Scientist: The target is collagenase from Hathewaya histolytica, with this sequence, possibly just one domain: GGTISNNKAPIAKVTGPSTGAVGRNIEFSGKDSKDEDGKIVSYDWDFGDGATSRGKNSVHAYKKAGTYNVTLKVTDDKGATATESFTIEIKN

The starting binder is a nanobody: QVQLQESGGGLVQAGGSLRLSCAASGNTDALDNAGWYRQAPGKEREFVAAIFSDDDTVYADSVKGRFTISRDNAKNTVYLQMNSLKPEDTAVYYCASIYSGYWGQGTQVTVSS

Computed backbone of the complex, before any changes:
């Protein structure tokens, strides 16, 4: 055996709306994320406004209108990671 | 509101054993998909072990054969049996609900040589 992991990276997949309103709760989900050769053991969200969260499903409200890059990072049981990003527009 | 509380940490000699417990309150299904994670000073938090709702278990390679995760549904508690402990296992150990994102406050495990 070699000294480098042969683990396949998982696949991050984000479900969520492309628009929202200031101060309203927005639901995001990583439910369609998968790992062919293992299990996903961590879900980490970055909402693009300085806030973060953990878990397959997350809820976040933005304080200011704008366009935000939302990122989900998933980690499998062997330490491999994957990321998916999408953009949400928040209106007043 | 779900709270997870870890217990069972402490100081132990290399080669020794500890059993960590994670009890959930508020939501009885919070530990249906549960994990243990650890963070040593100056390092990122890393995965240790998980148990899923179908009782499947997975382990980080560094702990396979030494650590065992288990669940007692009647007590709403998840356990981590840690055998053959090494100094590199020294860390704060966290319990988490994998899908729901609830995390405990952590319990310190220190393994002396």
């Amino acid at each position: 055996g070699g000294t480098i992991s042969n683990n396949k990276a998982p696949i991050a997949k984000v479900t969520g709306p492309s628009t929202g309103a200031v101060g309203r709760n927005i639901e995001f989900s990583g439910k369609d994320s998968k790992d062919e050769d293992g299990k996903i053991v961590s879900y980490d969200w970055d909402f693009g406004d300085g806030a973060t969260s953990r878990g397959k499903n997350s809820v976040h409200a933005y304080k200011k209108a704008g366009t935000y890059n939302v990122t989900l990072k998933v980690t499998d049981d062997k330490g491999a990671t994957a990321t998916e990003s999408f953009t949400i527009e928040i209106k007043n | 509101q779900v709270q997870l509380q870890e217990s069972g940490g402490g100081l132990v000699q290399a080669g020794g054993s500890l059993r960590l417990s994670c009890a959930a309150s508020g939501n009885t299904d919070a530990l249906d998909n549960a994990g243990w994670y650890r963070q040593a000073p100056g390092k990122e938090r890393e995965f240790v072990a998980a148990i899923f709702s179908d009782d499947d278990t997975v382990y980080a390679d560094s702990v396979k054969g030494r650590f065992t995760i288990s669940r007692d549904n009647a007590k709403n508690t998840v356990y981590l049996q840690m055998n053959s402990l090494k100094p590199e296992d020294t860390a704060v150990y966290y319990c988490a609900s994998i899908y729901s994102g609830y995390w405990g406050q952590g319990t310190q495990v220190t393994v002396s040589s």

How does it sit on the target?

Colleague: Every structure and outcome here is a prediction, with no binding measurements behind it. Numbering is sequential along each chain, not by an antibody scheme.

In the binder's CDR2 loop, Phe52, Asp56 and Val58 gather around target Lys39, with Asp56 forming a salt bridge. In CDR3, Ile98 meets target Val41, and Tyr99 meets target Tyr43 and Lys56. The framework takes part too: Tyr37 hydrogen-bonds to the backbone of target Val41, Phe47 rests against target Val41 and Asp77, and Trp103 against target Arg54. Binder Arg45 and Lys64 sit near like charges, target Arg54 and Lys78 respectively.

Scientist: Take the binder's phenylalanine 52 to methionine. The ring lies against target Lys39. What happens?

Colleague: The mutant ranks far worse than the start and has no reliable pose. A flexible chain may support the lysine's hydrocarbon stem less well than a flat ring. Phe52 stays.

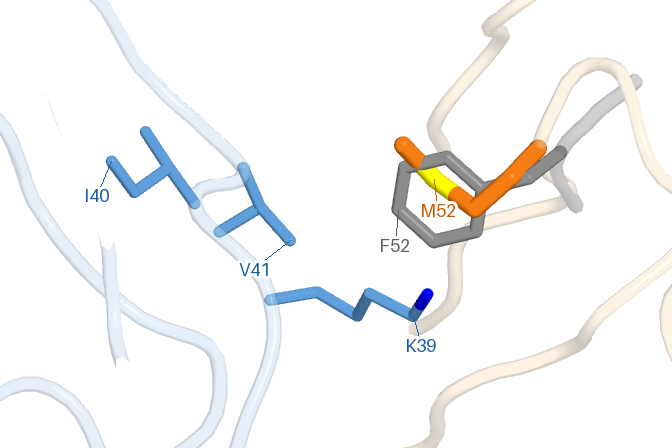
Phenylalanine 52 to methionine, with the old side chain gray, the new one orange, and target Lys39, Ile40 and Val41 blue. Here and below, any dashes link polar atoms that lie close in one sampled model; only those that persist from model to model count as bonds in the text.

Scientist: What about valine 58 to arginine? The valine touches target Lys39 and Asp77.

Colleague: That is predicted to bind more tightly and becomes the best design so far. Arg58 keeps both contacts and adds a salt bridge to Asp77, which probably outweighs placing a positive charge near Lys39.

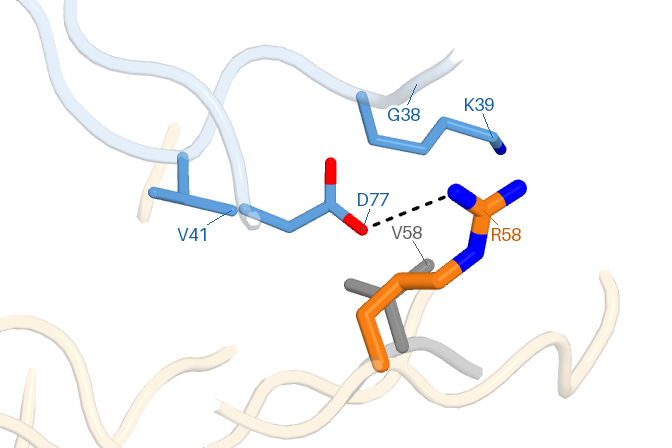
Valine 58 to arginine, beside target Gly38, Lys39, Val41 and Asp77.

Scientist: From there, arginine 58 to asparagine, replacing the partner of target Asp77?

Colleague: It comes out far behind in the prediction, without a dependable placement. Asparagine is short and neutral, so it presumably cannot replace either the reach or the charge. Arg58 is kept.

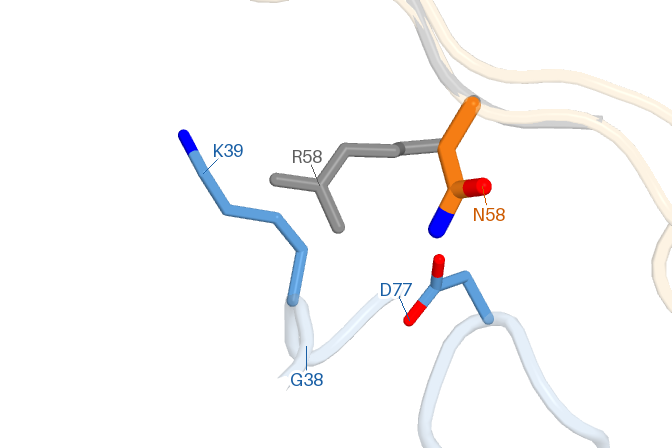
Arginine 58 to asparagine, overlaid on the earlier pose near target Gly38, Lys39 and Asp77.

Scientist: And phenylalanine 52 to aspartate, where the ring meets target Lys39?

Colleague: Predicted binding is far weaker, and the pose is uncertain. An acid could in principle pair with lysine, but this result and the methionine one suggest that the ring's broad surface matters more.

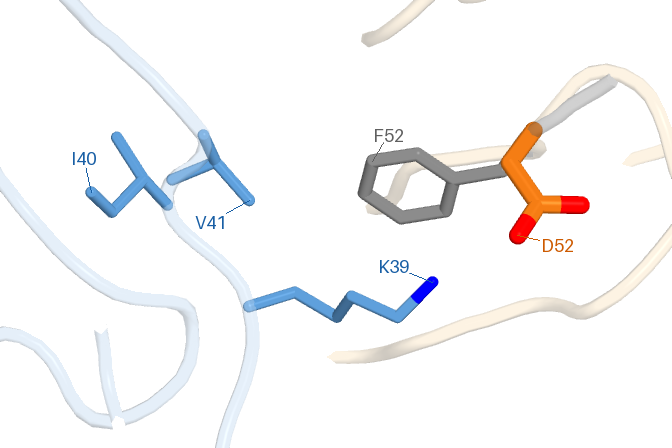
Phenylalanine 52 to aspartate, overlaid on the earlier pose near target Lys39, Ile40 and Val41.

Scientist: How does arginine 58 to isoleucine fare, at the contact with target Lys39 and Asp77?

Colleague: It ranks far worse. Isoleucine still touches both, but the salt bridge is gone. Elsewhere, binder Tyr37 gains packing against target Val41, and binder Asp61 pairs with target Lys78. Those additions apparently cannot make up the loss.

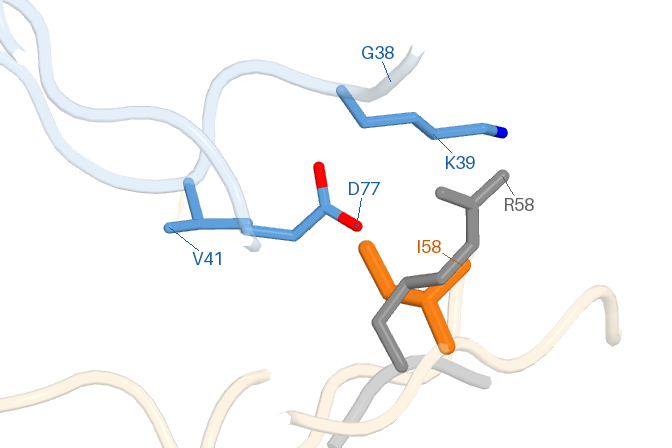
Arginine 58 to isoleucine, with target Gly38, Lys39, Val41 and Asp77.

Scientist: Suppose the edit is arginine 58 to lysine, keeping a positive charge where arginine pairs with target Asp77.

Colleague: The mutant falls far behind in the prediction, and its position on the target is unclear. Charge alone seems insufficient. Arginine's flat guanidinium group may offer a hydrogen-bonding geometry that lysine's amine cannot match.

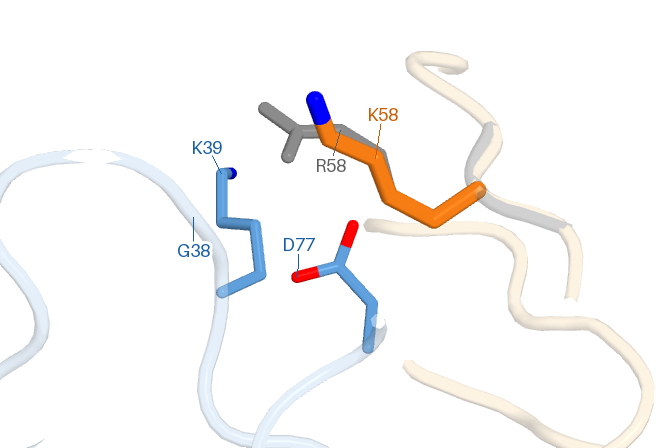
Arginine 58 to lysine, overlaid on the earlier pose near target Gly38, Lys39 and Asp77.

Scientist: In CDR3, Tyr99 rests against target Tyr43 and Lys56 and shares a backbone hydrogen bond with Lys56. What does tyrosine 99 to phenylalanine do?

Colleague: It ranks far worse, so Tyr99 stays. The binder shifts, and Phe99 lies against target Thr15, Glu27 and Ser29 instead. Only a hydroxyl is removed, and the original contacts don't explain so large an effect.

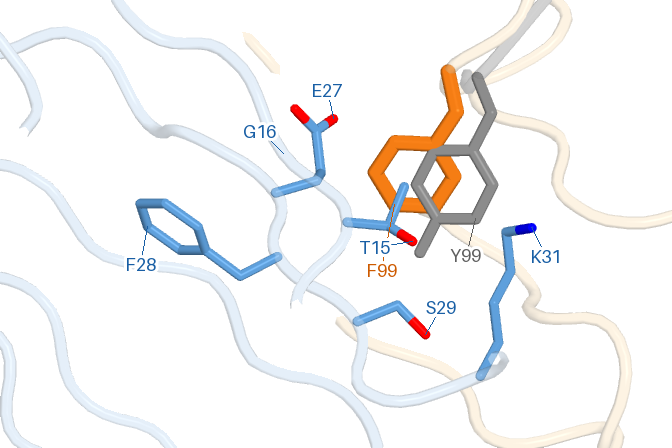
Tyrosine 99 to phenylalanine, with the old binder overlaid on the new pose near target Thr15, Glu27 and Ser29.

Scientist: What of arginine 58 to leucine, next to target Lys39 and Asp77?

Colleague: That is predicted to bind far more weakly, with no trustworthy pose. Like isoleucine, leucine offers Asp77 no polar partner, which is probably part of the cost.

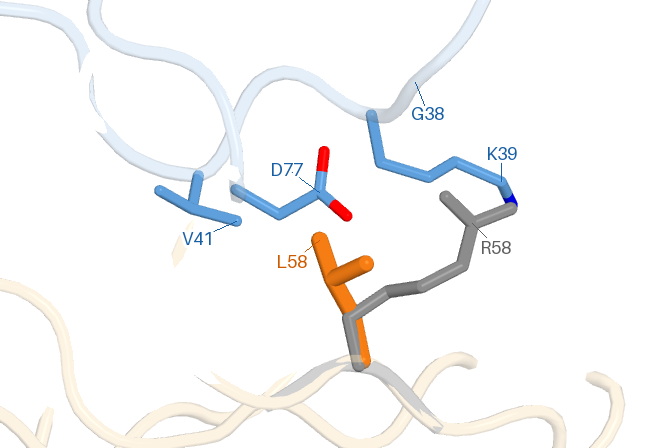
Arginine 58 to leucine, overlaid on the earlier pose near target Gly38, Lys39, Val41 and Asp77.

Scientist: And arginine 58 to glycine, removing the side chain that meets those same two residues?

Colleague: It ranks worse, though the drop is smaller than with the other replacements. Gly58 only grazes target Asp77, while binder Asp54 gains a salt bridge to target Lys39, which may soften the loss. The Arg58 mutant remains the best design so far.

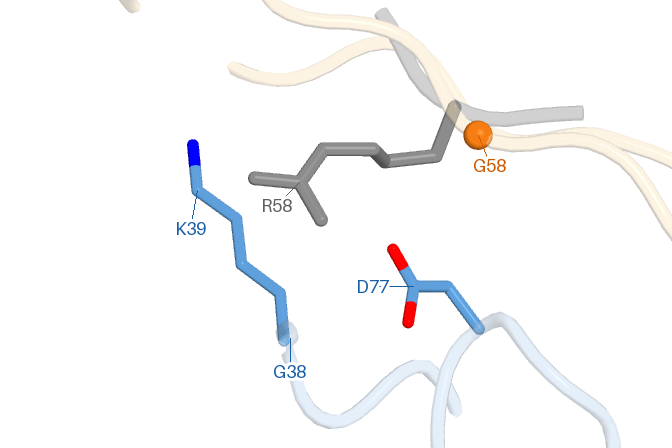
Arginine 58 to glycine, with target Gly38, Lys39 and Asp77.

Scientist: What happens with tyrosine 99 to aspartate, where the ring lies against target Tyr43 and Lys56?

Colleague: It comes out ahead in the prediction and is carried forward with Arg58. Asp99 still rests against target Lys56, now forms a salt bridge with it, and shares backbone hydrogen bonds with Lys56 and Asn57. Binder Ile98 gains contact with target Tyr43 and its own backbone bond to Lys56, while binder Asp54 pairs with target Lys39. The gain plausibly comes from matched charges together with closer backbone pairing.

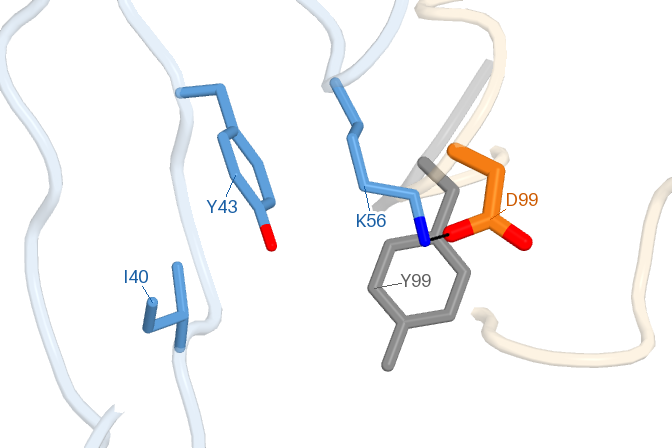
Tyrosine 99 to aspartate, with target Ile40, Tyr43 and Lys56.

Scientist: So Ile98 now touches target Val41 and Tyr43, besides that backbone bond. How about isoleucine 98 to glutamate?

Colleague: The mutant ranks far worse and cannot be placed with confidence. Putting a charge against that largely nonpolar patch likely strips away its water without supplying a partner. Ile98 stays.

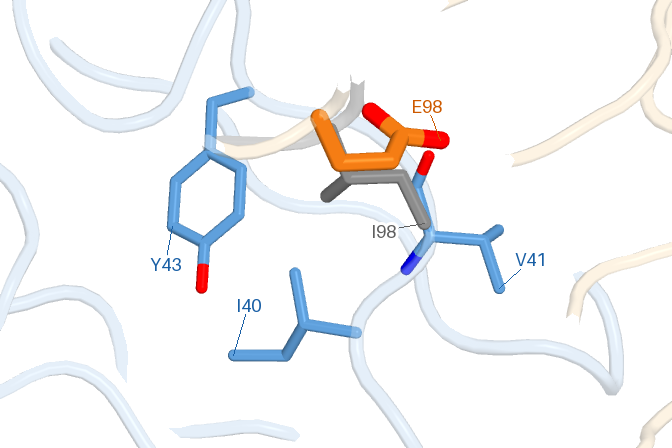
Isoleucine 98 to glutamate, overlaid on the earlier pose near target Ile40, Val41 and Tyr43.

Scientist: With Asp99 present, Arg58 still touches target Lys39 and pairs with target Asp77. What does arginine 58 to leucine do here?

Colleague: Binding is predicted to be far weaker, and no convincing pose emerges. The new CDR3 contacts apparently do not make the arginine dispensable.

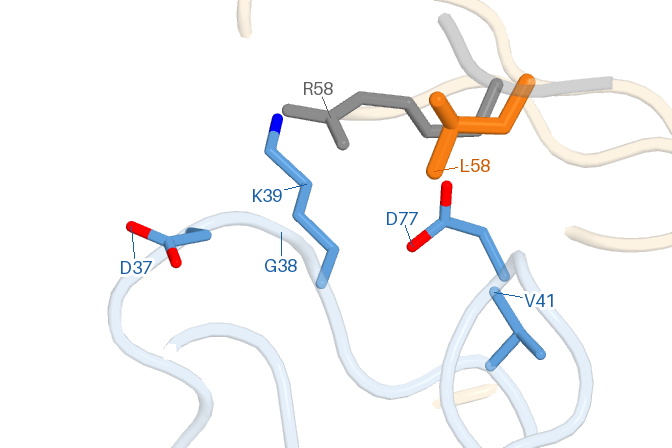
Arginine 58 to leucine, with target Asp37, Gly38, Lys39, Val41 and Asp77.

Scientist: In CDR2, Asp54 has its salt bridge to target Lys39. What about aspartate 54 to tyrosine?

Colleague: It lands far behind in the prediction, with its placement in doubt. Losing a negative charge near the lysine, adding a bulky ring, or both could be responsible. Asp54 is retained.

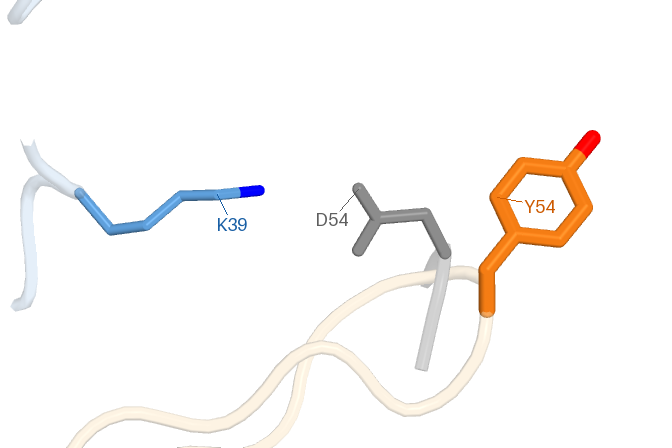
Aspartate 54 to tyrosine, overlaid on the earlier pose near target Lys39.

Scientist: And isoleucine 98 to valine, at the contact with target Val41 and Tyr43?

Colleague: That ranks worse, so Ile98 remains. Val98 keeps the Tyr43 contact and the backbone bond to target Lys56, but no longer packs against Val41. Isoleucine's extra carbon seems to let it span the patch.

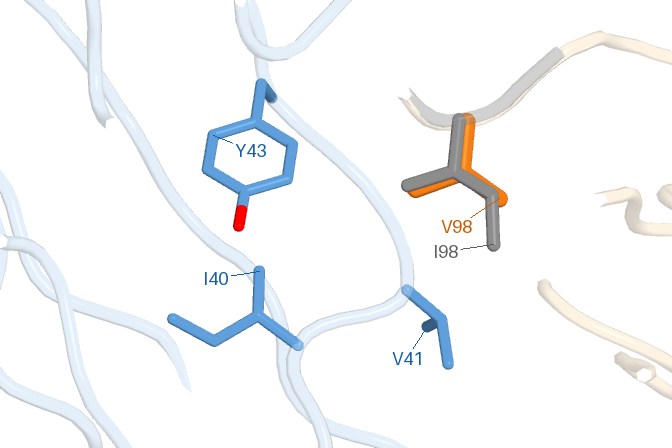
Isoleucine 98 to valine, with target Ile40, Val41 and Tyr43.

Scientist: Gly101 in CDR3 just brushes target Arg54 and Gly55. What follows from glycine 101 to proline?

Colleague: The mutant is predicted to bind more tightly, and Pro101 joins Arg58 and Asp99 in the best design so far. It makes only glancing contact with target Ser53, Arg54, Gly55 and Asn57, which hardly explains the gain. Proline restricts the backbone, so it may hold the loop in a suitable shape.

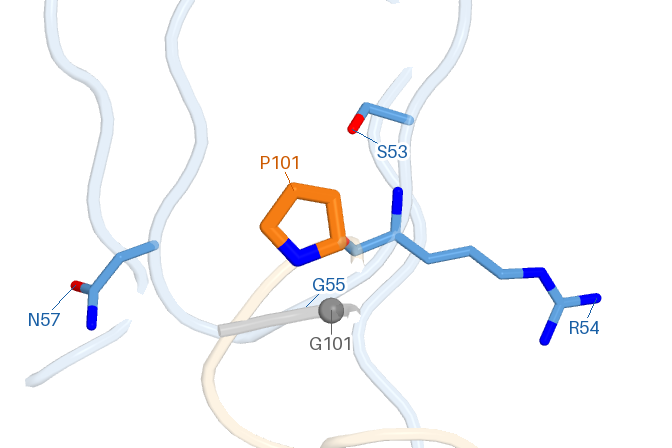
Glycine 101 to proline, with target Ser53, Arg54, Gly55 and Asn57.

Scientist: In that design, Asp54 only grazes target Lys39. How does aspartate 54 to phenylalanine fare?

Colleague: It ranks far worse, without a reliable pose, and Asp54 stays. So faint a contact doesn't account for that. As with tyrosine, ring bulk or the loss of longer-range attraction to the lysine might.

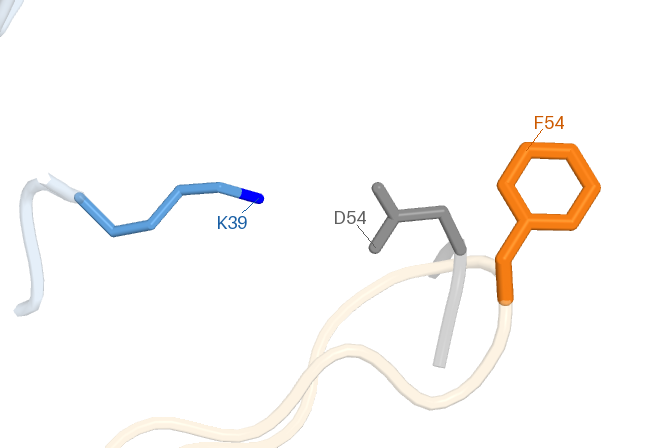
Aspartate 54 to phenylalanine, overlaid on the earlier pose near target Lys39.

Scientist: Asp99 has a salt bridge to target Lys56 and backbone bonds with Lys56 and Asn57. What about aspartate 99 to serine?

Colleague: It comes out far behind in the prediction, so Asp99 is kept. Ser99 loses those contacts and hydrogen-bonds to the backbone of target Val41 instead. Serine could make the same backbone bonds as aspartate, so the charge probably helps hold this short residue in place.

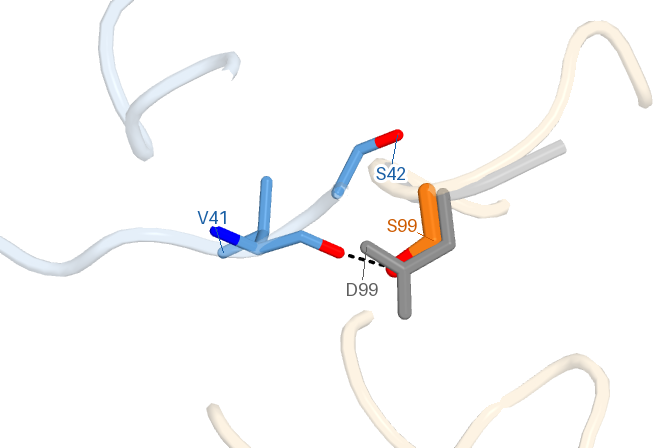
Aspartate 99 to serine, with the old binder overlaid on the new pose near target Val41 and Ser42.

Scientist: And arginine 58 to asparagine with Asp99 and Pro101 present? The arginine still lies against target Lys39 and pairs with target Asp77.

Colleague: It is predicted to bind far more weakly, and the pose is unresolved. As before, a short neutral amide seems unable to stand in for arginine, which stays.

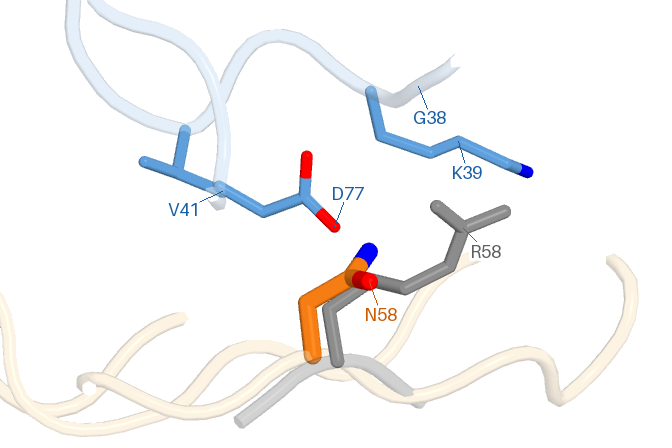
Arginine 58 to asparagine, with target Gly38, Lys39, Val41 and Asp77.

Scientist: Which design is best overall?

Colleague: The one combining valine 58 to arginine, tyrosine 99 to aspartate and glycine 101 to proline. It ranks far better than the start, and its interface is predicted with confidence.

Its sequence is: QVQLQESGGGLVQAGGSLRLSCAASGNTDALDNAGWYRQAPGKEREFVAAIFSDDDTRYADSVKGRFTISRDNAKNTVYLQMNSLKPEDTAVYYCASIDSPYWGQGTQVTVSS

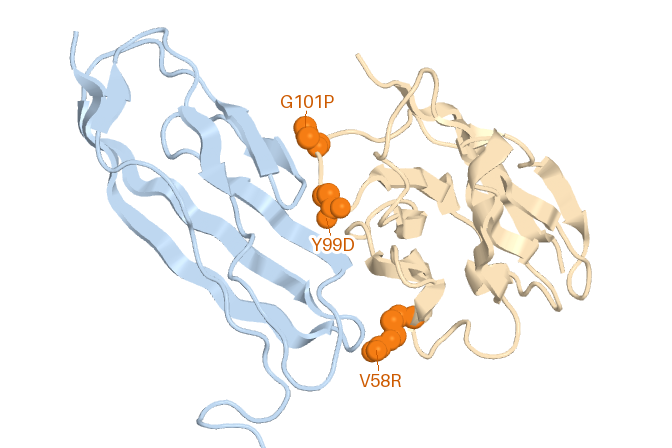
The whole final complex, with the target pale blue, the binder pale orange and the side chains that differ from the start as orange spheres.

Scientist: So what does this target want from a binder?

Colleague: In CDR2, the predictions favor arginine at 58 to pair with target Asp77, a phenylalanine ring at 52 against target Lys39, and a small acidic residue at 54 nearby. In CDR3, they favor isoleucine at 98 to span target Val41 and Tyr43, aspartate at 99 to pair with target Lys56 while the backbone bonds to Lys56 and Asn57, and proline at 101, perhaps for stiffness. Binder Tyr37, Phe47, Asp56 and Trp103 also carry the interface, though no mutant tests them.

The predictions disfavor every alternative tried at 58, even lysine, along with methionine or aspartate at 52, aromatic rings at 54, glutamate or the shorter valine at 98, and phenylalanine or serine at 99. Matching the target's charges appears to help only where the side chain's shape and reach also suit the site.